# Mutating a minibinder against a Nocardioides DUF1801 protein

The target is a DUF1801 domain-containing protein from Nocardioides.

Target sequence: MARKFADVESYLASFPDDVRAVLEAVRRAVLRAVPDAEETIAYDMPTYRLDGTALVHFAGWTTFVSLYPMPVFEGALETELAAYRATRGTGRFPLDRPIPYDLIEQVVRAMAAARS

Starting binder: SSEEDRRRFKEILAYILEEFAKILKEIAEIAKSDDPDKDDLLEEAINEFKALVSNYLEKNPPKSPNDERIIKEIVEILIKILEFIAELIKRNR

Predicted starting complex, target first:
């Protein structure tokens, strides 16, 4: 399958400056959670892999950012995530409000911990 | 064994077709909506399908290179169908 973007840098460069800045911050939050992840593009999305398999993807849109997958958690973490749940296990974060970068980092860290 | 290979191939195909049916239903709901983000929601749904199938195949790889090639061709065709449908919906919104 042909890739639209060679790498995450080229993906981010395709966005207007304000959206690009948000996506760069999302990228940083993901990498803070999983500093050893392999960063690549899979199916036109920034993709983070641990131990040879994909852990999480994100994508930028005109008015929101998607995080996939965003699994169901329990307790306080899930209470915070509920507002961001879209269909089919996607997290959706509107750009007209502050993006919860610390929450995104927590989710990705929890996903990585569940793997071990 | 060739029996195990056929079983694995059938399981993978069934999963892909079940997810394809779900994504078609989601696209139909987006098509009927008046959401100002309709175009982006269509593309998000297609990207979700791509990621979900990719994740499944990594965890459940086909047993042979020939089966892998066939599954990838099927997935590419399904993605092209979704992209075509999404484009038609965007043109007629």
């Amino acid at each position: 399958m042909a890739r639209k973007f060679a790498d995450v840098e080229s993906y981010l460069a395709s966005f207007p400056d304000d959206v690009r800045a948000v996506l760069e911050a999302v990228r940083r939050a993901v990498l803070r959670a999983v500093p050893d992840a392999e960063e690549t593009i899979a199916y036109d999305m920034p993709t983070y892999r641990l131990d040879g398999t994909a852990l999480v993807h994100f994508a930028g849109w005109t008015t929101f950012v998607s995080l996939y997958p965003m699994p169901v958690f329990e307790g306080a973490l899930e209470t915070e995530l509920a507002a961001y749940r879209a269909t089919r296990g996607t997290g959706r974060f509107p750009l007209d409000r502050p993006i919860p970068y610390d929450l995104i980092e927590q989710v990705v860290r929890a996903m990585a911990a569940a793997r071990s | 064994s060739s029996e195990e290979d056929r079983r694995r191939f059938k399981e993978i195909l069934a999963y892909i077709l079940e997810e394809f049916a779900k994504i078609l239903k989601e696209i139909a709901e987006i098509a009927k909506s008046d959401d100002p983000d309709k175009d982006d929601l269509l593309e998000e749904a297609i990207n979700e399908f791509k990621a979900l199938v990719s994740n499944y195949l990594e965890k459940n790889p086909p047993k042979s290179p020939n089966d892998e090639r066939i599954i990838k061709e099927i997935v590419e065709i399904l993605i092209k169908i979704l992209e075509f449908i999404a484009e038609l919906i965007k043109r007629n919104r």

All structures and binding effects here are predicted by computation, not measured in a laboratory.

## 1. How does E44→K + N47→D + E48→R change the binder?

It scores far below the starting design, which remains the best design so far. In binder helix 2, E44 originally forms a salt bridge with target R92 and a hydrogen bond with S66, N47 touches target M45, and E48 hydrogen-bonds to target T90. The candidate has no reliable pose, perhaps because it brings positive charges near the target's arginines.

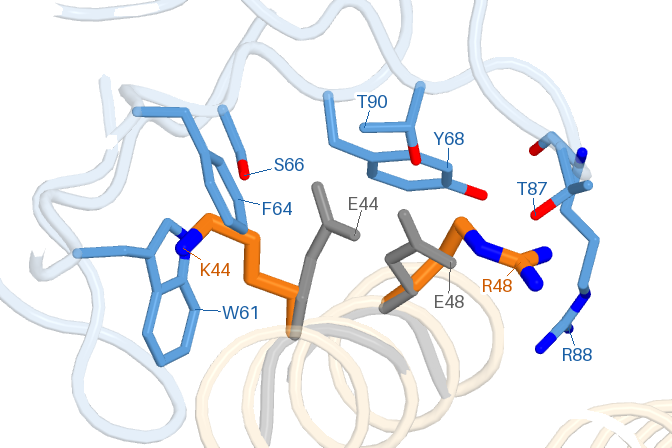
E44→K and E48→R overlaid on the earlier pose near target S66, Y68 and T90, with old side chains gray, new ones orange and target residues blue. Here and below, any dashes link polar atoms that lie close in one sampled model; the text follows the consensus of the predictions, so the two can differ.

## 2. What follows from L41→Q + E44→G + N47→W?

Predicted binding is reduced. Binder W47 spreads across target M45, H57, W61 and neighboring residues, but Q41 loses leucine's contact with target F64, and G44 only grazes target W61. The tryptophan apparently cannot offset these losses.

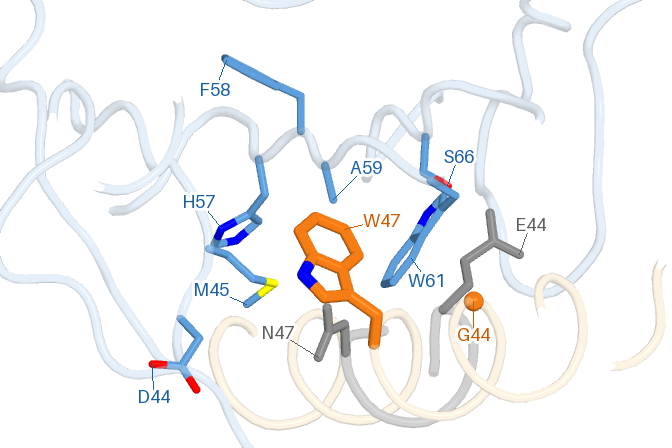
N47→W and E44→G beside target M45, H57 and W61.

## 3. What does E44→A do alone?

This candidate scores far below the best design so far. Alanine still touches target W61, and its backbone hydrogen-bonds to target Y68, but the links to target F64, S66 and R92 vanish. Glutamate's reach and polar tip probably both matter.

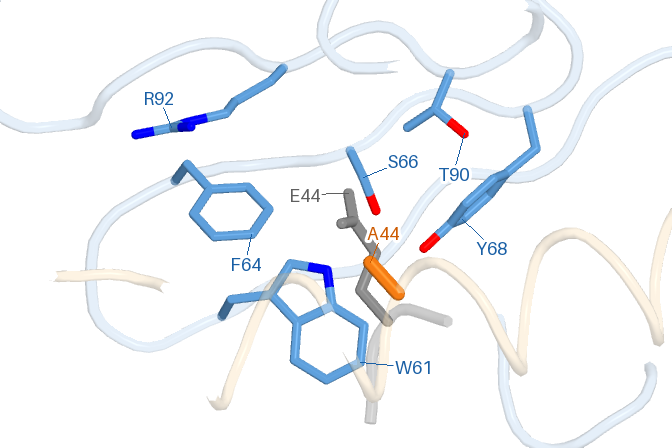
E44→A with target W61, S66, Y68 and R92.

## 4. How does D40→N + L41→F + E44→Y fare?

Predicted binding is greatly reduced, and the pose is uncertain. Binder D40 normally hydrogen-bonds to the side chain and backbone of target T62, while all three original residues lie against target F64. Removing two acids and adding two rings may disrupt this patch.

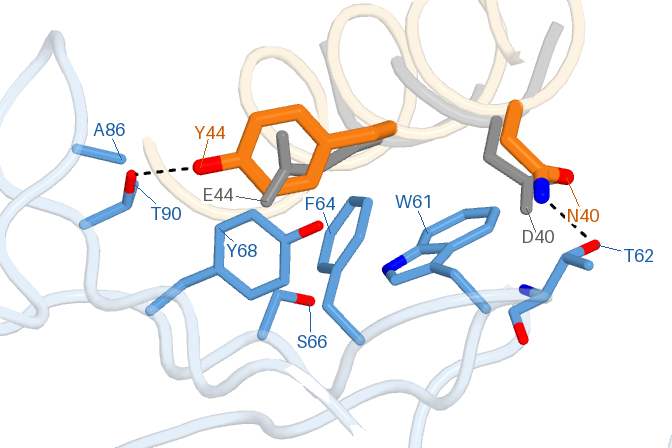
E44→Y and D40→N near target W61, T62 and F64.

## 5. What happens with E44→T?

It scores below the best design so far. The short, branched threonine rests against target Y68 and T90, giving up glutamate's bonds to target S66 and R92. Binder D37 pairs with that arginine instead, apparently without making up the loss.

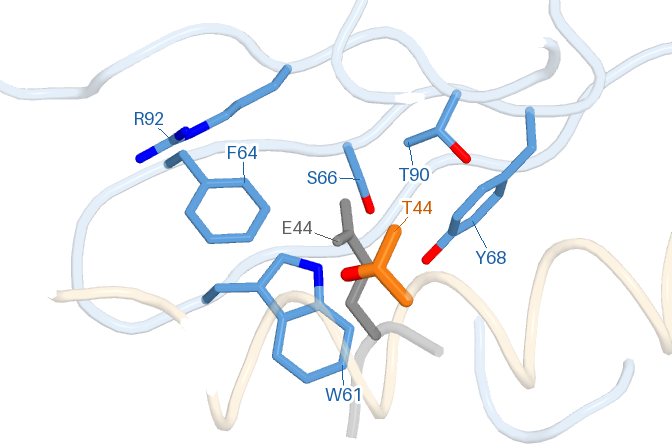
E44→T among target S66, Y68, T90 and R92.

## 6. What is the effect of L41→N + A45→L + K50→R?

Predicted binding is sharply reduced. Binder N41 trades packing on target F64 for a hydrogen bond to target R92, and binder D37 also leaves F64. Binder position 45 makes no lasting target contact, and R50 meets target Y43 as lysine did. Uncovering F64 may contribute, but no single mutation can be blamed.

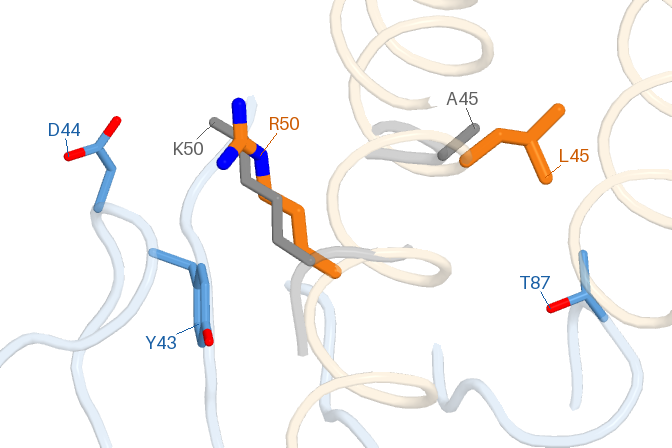
K50→R and A45→L with target Y43, D44 and T87.

## 7. Where does L41→Q + E44→S + R91→K rank?

Predicted binding is essentially unchanged, and the mutations are not kept. Binder S44 loses the salt bridge but touches target W61 and F64 and hydrogen-bonds to target Y68 through both side chain and backbone. Binder Q41 lies against target F64 and R92, while position 91, in helix 3, stays clear of the target. This alternative network may compensate for the missing glutamate.

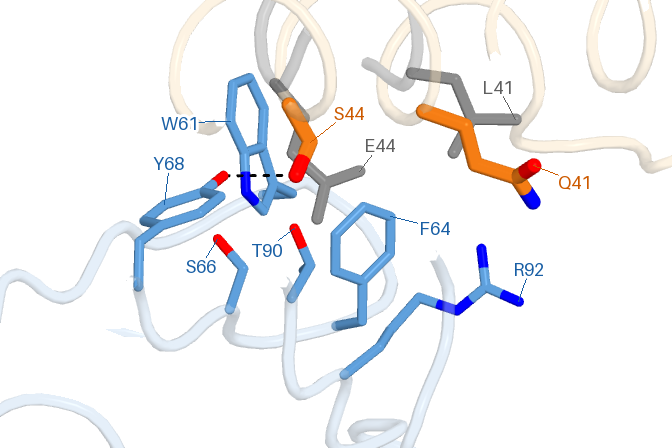
E44→S and L41→Q near target F64, Y68 and R92.

## 8. How does D37→T + E44→F + E58→D compare?

The candidate scores far below the best design so far. Binder F44 packs broadly, including on target F64 and Y68, but cannot form glutamate's polar bonds. In the binder's loop, T37 loses aspartate's hydrogen bond to target T63, whereas binder D58 preserves the salt bridge with target R49. Nonpolar contact seems a poor replacement for the lost bonds.

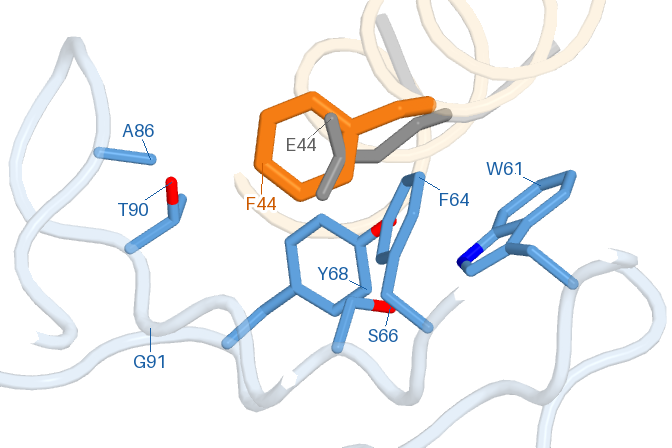
E44→F beside target F64, S66, Y68 and T90.

## 9. What comes of D40→F + A51→H + E58→D?

Predicted binding is much reduced, with no dependable pose. Phenylalanine cannot make binder D40's side-chain hydrogen bonds to target T62, and histidine may be too large where binder A51 meets target H57 and Y68. Neither explanation is tested separately.

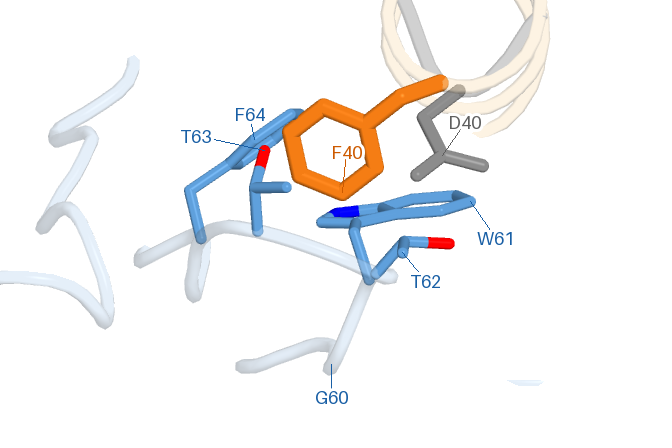
D40→F overlaid on the earlier pose beside target W61, T62 and F64.

## 10. What does S54→A do?

Predicted binding is improved, making this the best design so far. Binder position 54 touches target Y43 before and after, and binder A51 now joins it, although binder E58 loses its contacts with target T53 and A54. Alanine favors helices and may suit the aromatic ring better than serine's hydroxyl does.

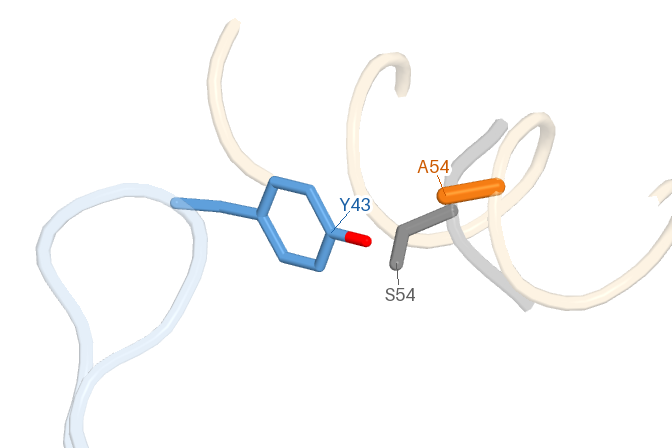
S54→A next to target Y43.

## 11. With S54→A in place, how does L41→M perform?

It scores below the best design so far. Binder L41 now touches both target F64 and R92, while methionine reaches only F64. The branched, less flexible leucine may fit this spot more snugly.

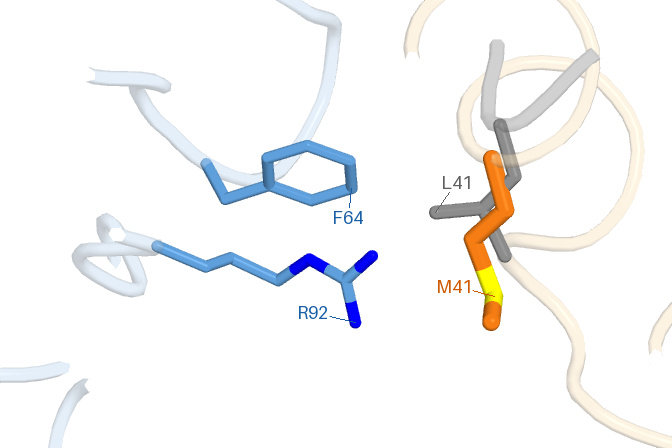
L41→M with target F64 and R92.

## 12. What results from E43→D + L52→A + K59→N?

A large reduction in predicted binding follows. Binder D43 still touches target W61, and N59 removes a positive charge near target R115, which should be harmless. Binder A52, however, no longer reaches target Y68. That lost packing is a plausible cause, though not an isolated one.

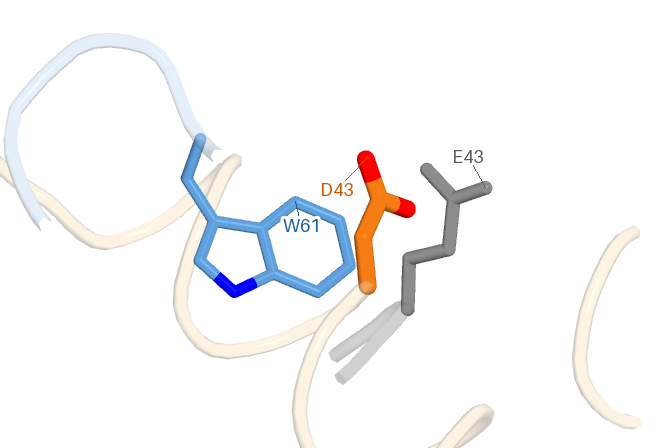
E43→D against target W61.

## 13. How does L52→Q fare?

Predicted binding is reduced. Glutamine gains a hydrogen bond to target R88 but abandons leucine's contact with target Y68. Together with the alanine candidate, this suggests that binder position 52 prefers a sizable hydrophobic side chain.

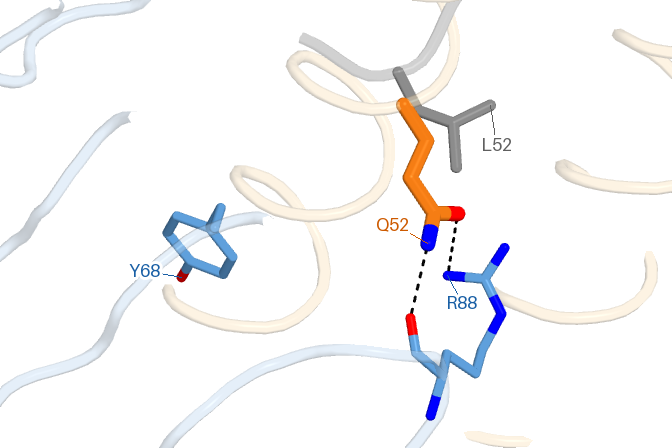
L52→Q with target Y68 and R88.

## 14. What happens with E43→N + E44→Y + E48→K?

This combination scores far below the best design so far. Binder N43 stays on target W61. Binder Y44 hydrogen-bonds to target T90 in place of S66 and R92, while K48 leaves target Y68 and T90 to bond with T87. Removing three acids and adding a lysine probably suits this arginine-bearing surface poorly.

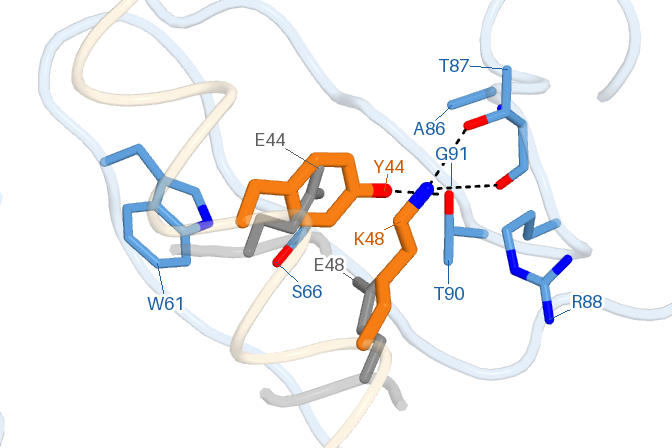
E44→Y and E48→K near target S66, T87 and T90.

## 15. What is the effect of L17→F + K22→R + E26→I?

The candidate scores above the best design so far and replaces it, so these helix 1 mutations are carried forward. Binder F17 has no stable target contact, and R22 lies against target R88 despite their like charges. Binder I26 packs on target T87, giving up a hydrogen bond to it and a salt bridge with R88.

Binder E48 now bonds to that threonine, and E44 and N47 add contacts with target T90 and Y68, respectively. Helix 2 may be better seated, but the credit cannot be divided among the mutations.

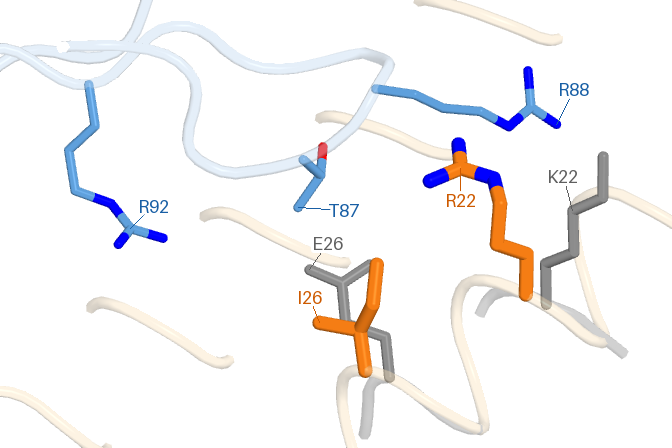
E26→I and K22→R beside target T87 and R88.

## 16. How does N47→V + E48→W + A51→S compare?

Predicted binding is greatly reduced, and no trustworthy pose emerges. All three original binder residues touch target Y68, and E48 also hydrogen-bonds to target T87, T90 and the G89 backbone. Tryptophan is unlikely to reproduce that network, though the other mutations may contribute.

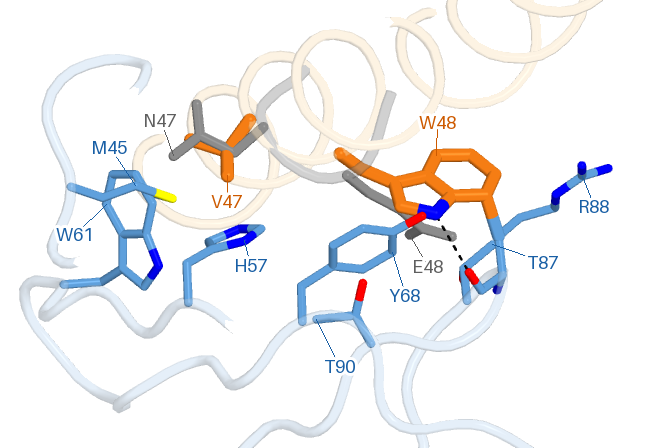
E48→W and N47→V near target M45, Y68, T87 and T90.

## 17. What does E44→M do?

It scores far below the best design so far. Methionine packs against the same target residues as glutamate (W61, F64, S66, Y68 and T90), but the hydrogen bonds and the salt bridge with target R92 disappear. Binder D37 picks up that arginine, yet the result suggests that packing cannot replace polar bonding at position 44.

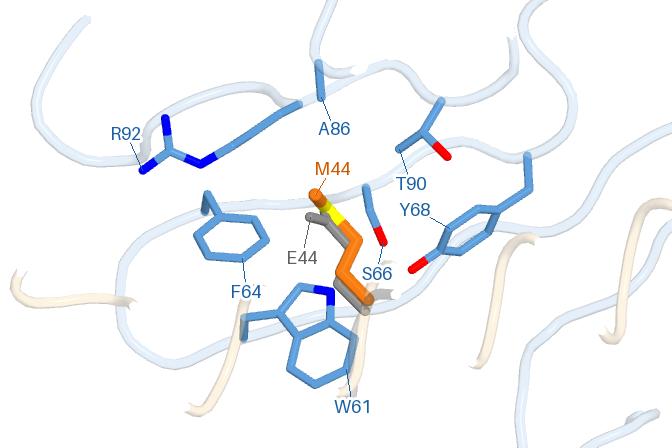
E44→M among target W61, S66, Y68 and R92.

## 18. What follows from I26→N?

Predicted binding is about the same, so isoleucine stays. Asparagine only brushes target T87, suggesting that isoleucine's packing there contributes little and is unlikely to explain the gain in candidate 15.

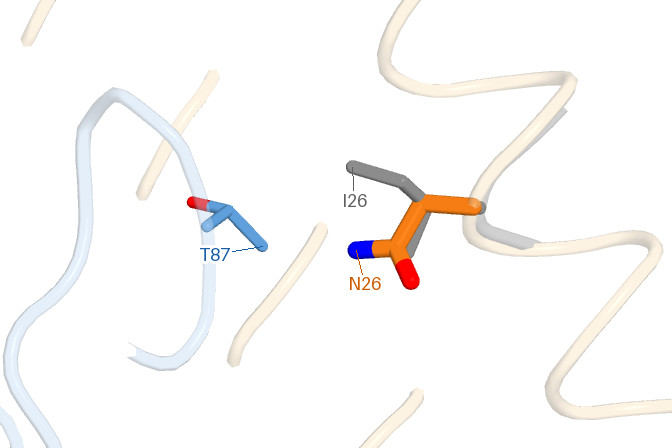
I26→N beside target T87.

## What does this target want from a binder?

The best design overall is candidate 15, carrying L17→F + K22→R + E26→I + S54→A. It scores far above the starting design, and its interface is predicted with confidence.

Final binder: SSEEDRRRFKEILAYIFEEFARILKIIAEIAKSDDPDKDDLLEEAINEFKALVANYLEKNPPKSPNDERIIKEIVEILIKILEFIAELIKRNR

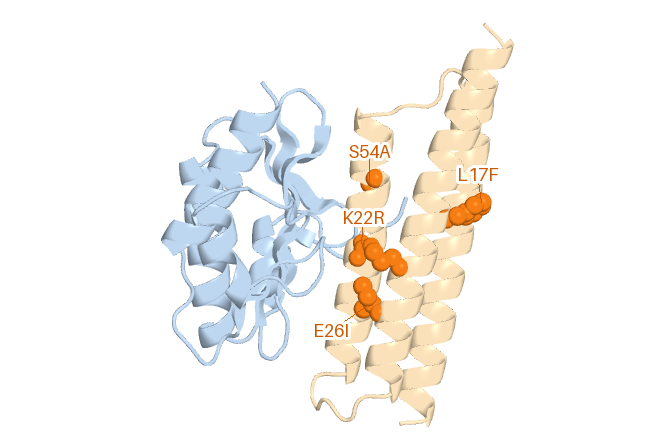
The final complex, with the target pale blue, the binder pale orange and the mutated side chains as orange spheres.

The predictions favor an interface carried by binder helix 2, with E44 at its center, bonding to target S66 and R92 while lying against W61, F64 and Y68. Alanine, threonine and methionine each reduce predicted binding there. Serine holds level only in a combination where it hydrogen-bonds to target Y68.

The favored design also keeps acids at binder positions 37 and 40 for target T63 and T62, at 48 for target T87 and T90, and at 58 for target R49, although none was tested alone. Leucine is preferred at binder 41, against target F64, and at 52, beside target Y68 and P69. Alanine suits binder 54, against target Y43, and is retained at 51, while position 26 accepts isoleucine or asparagine.

The predictions argue against swapping the central acids for positive or bulky aromatic residues, making position 52 small or polar, and adding packing at the expense of polar bonds.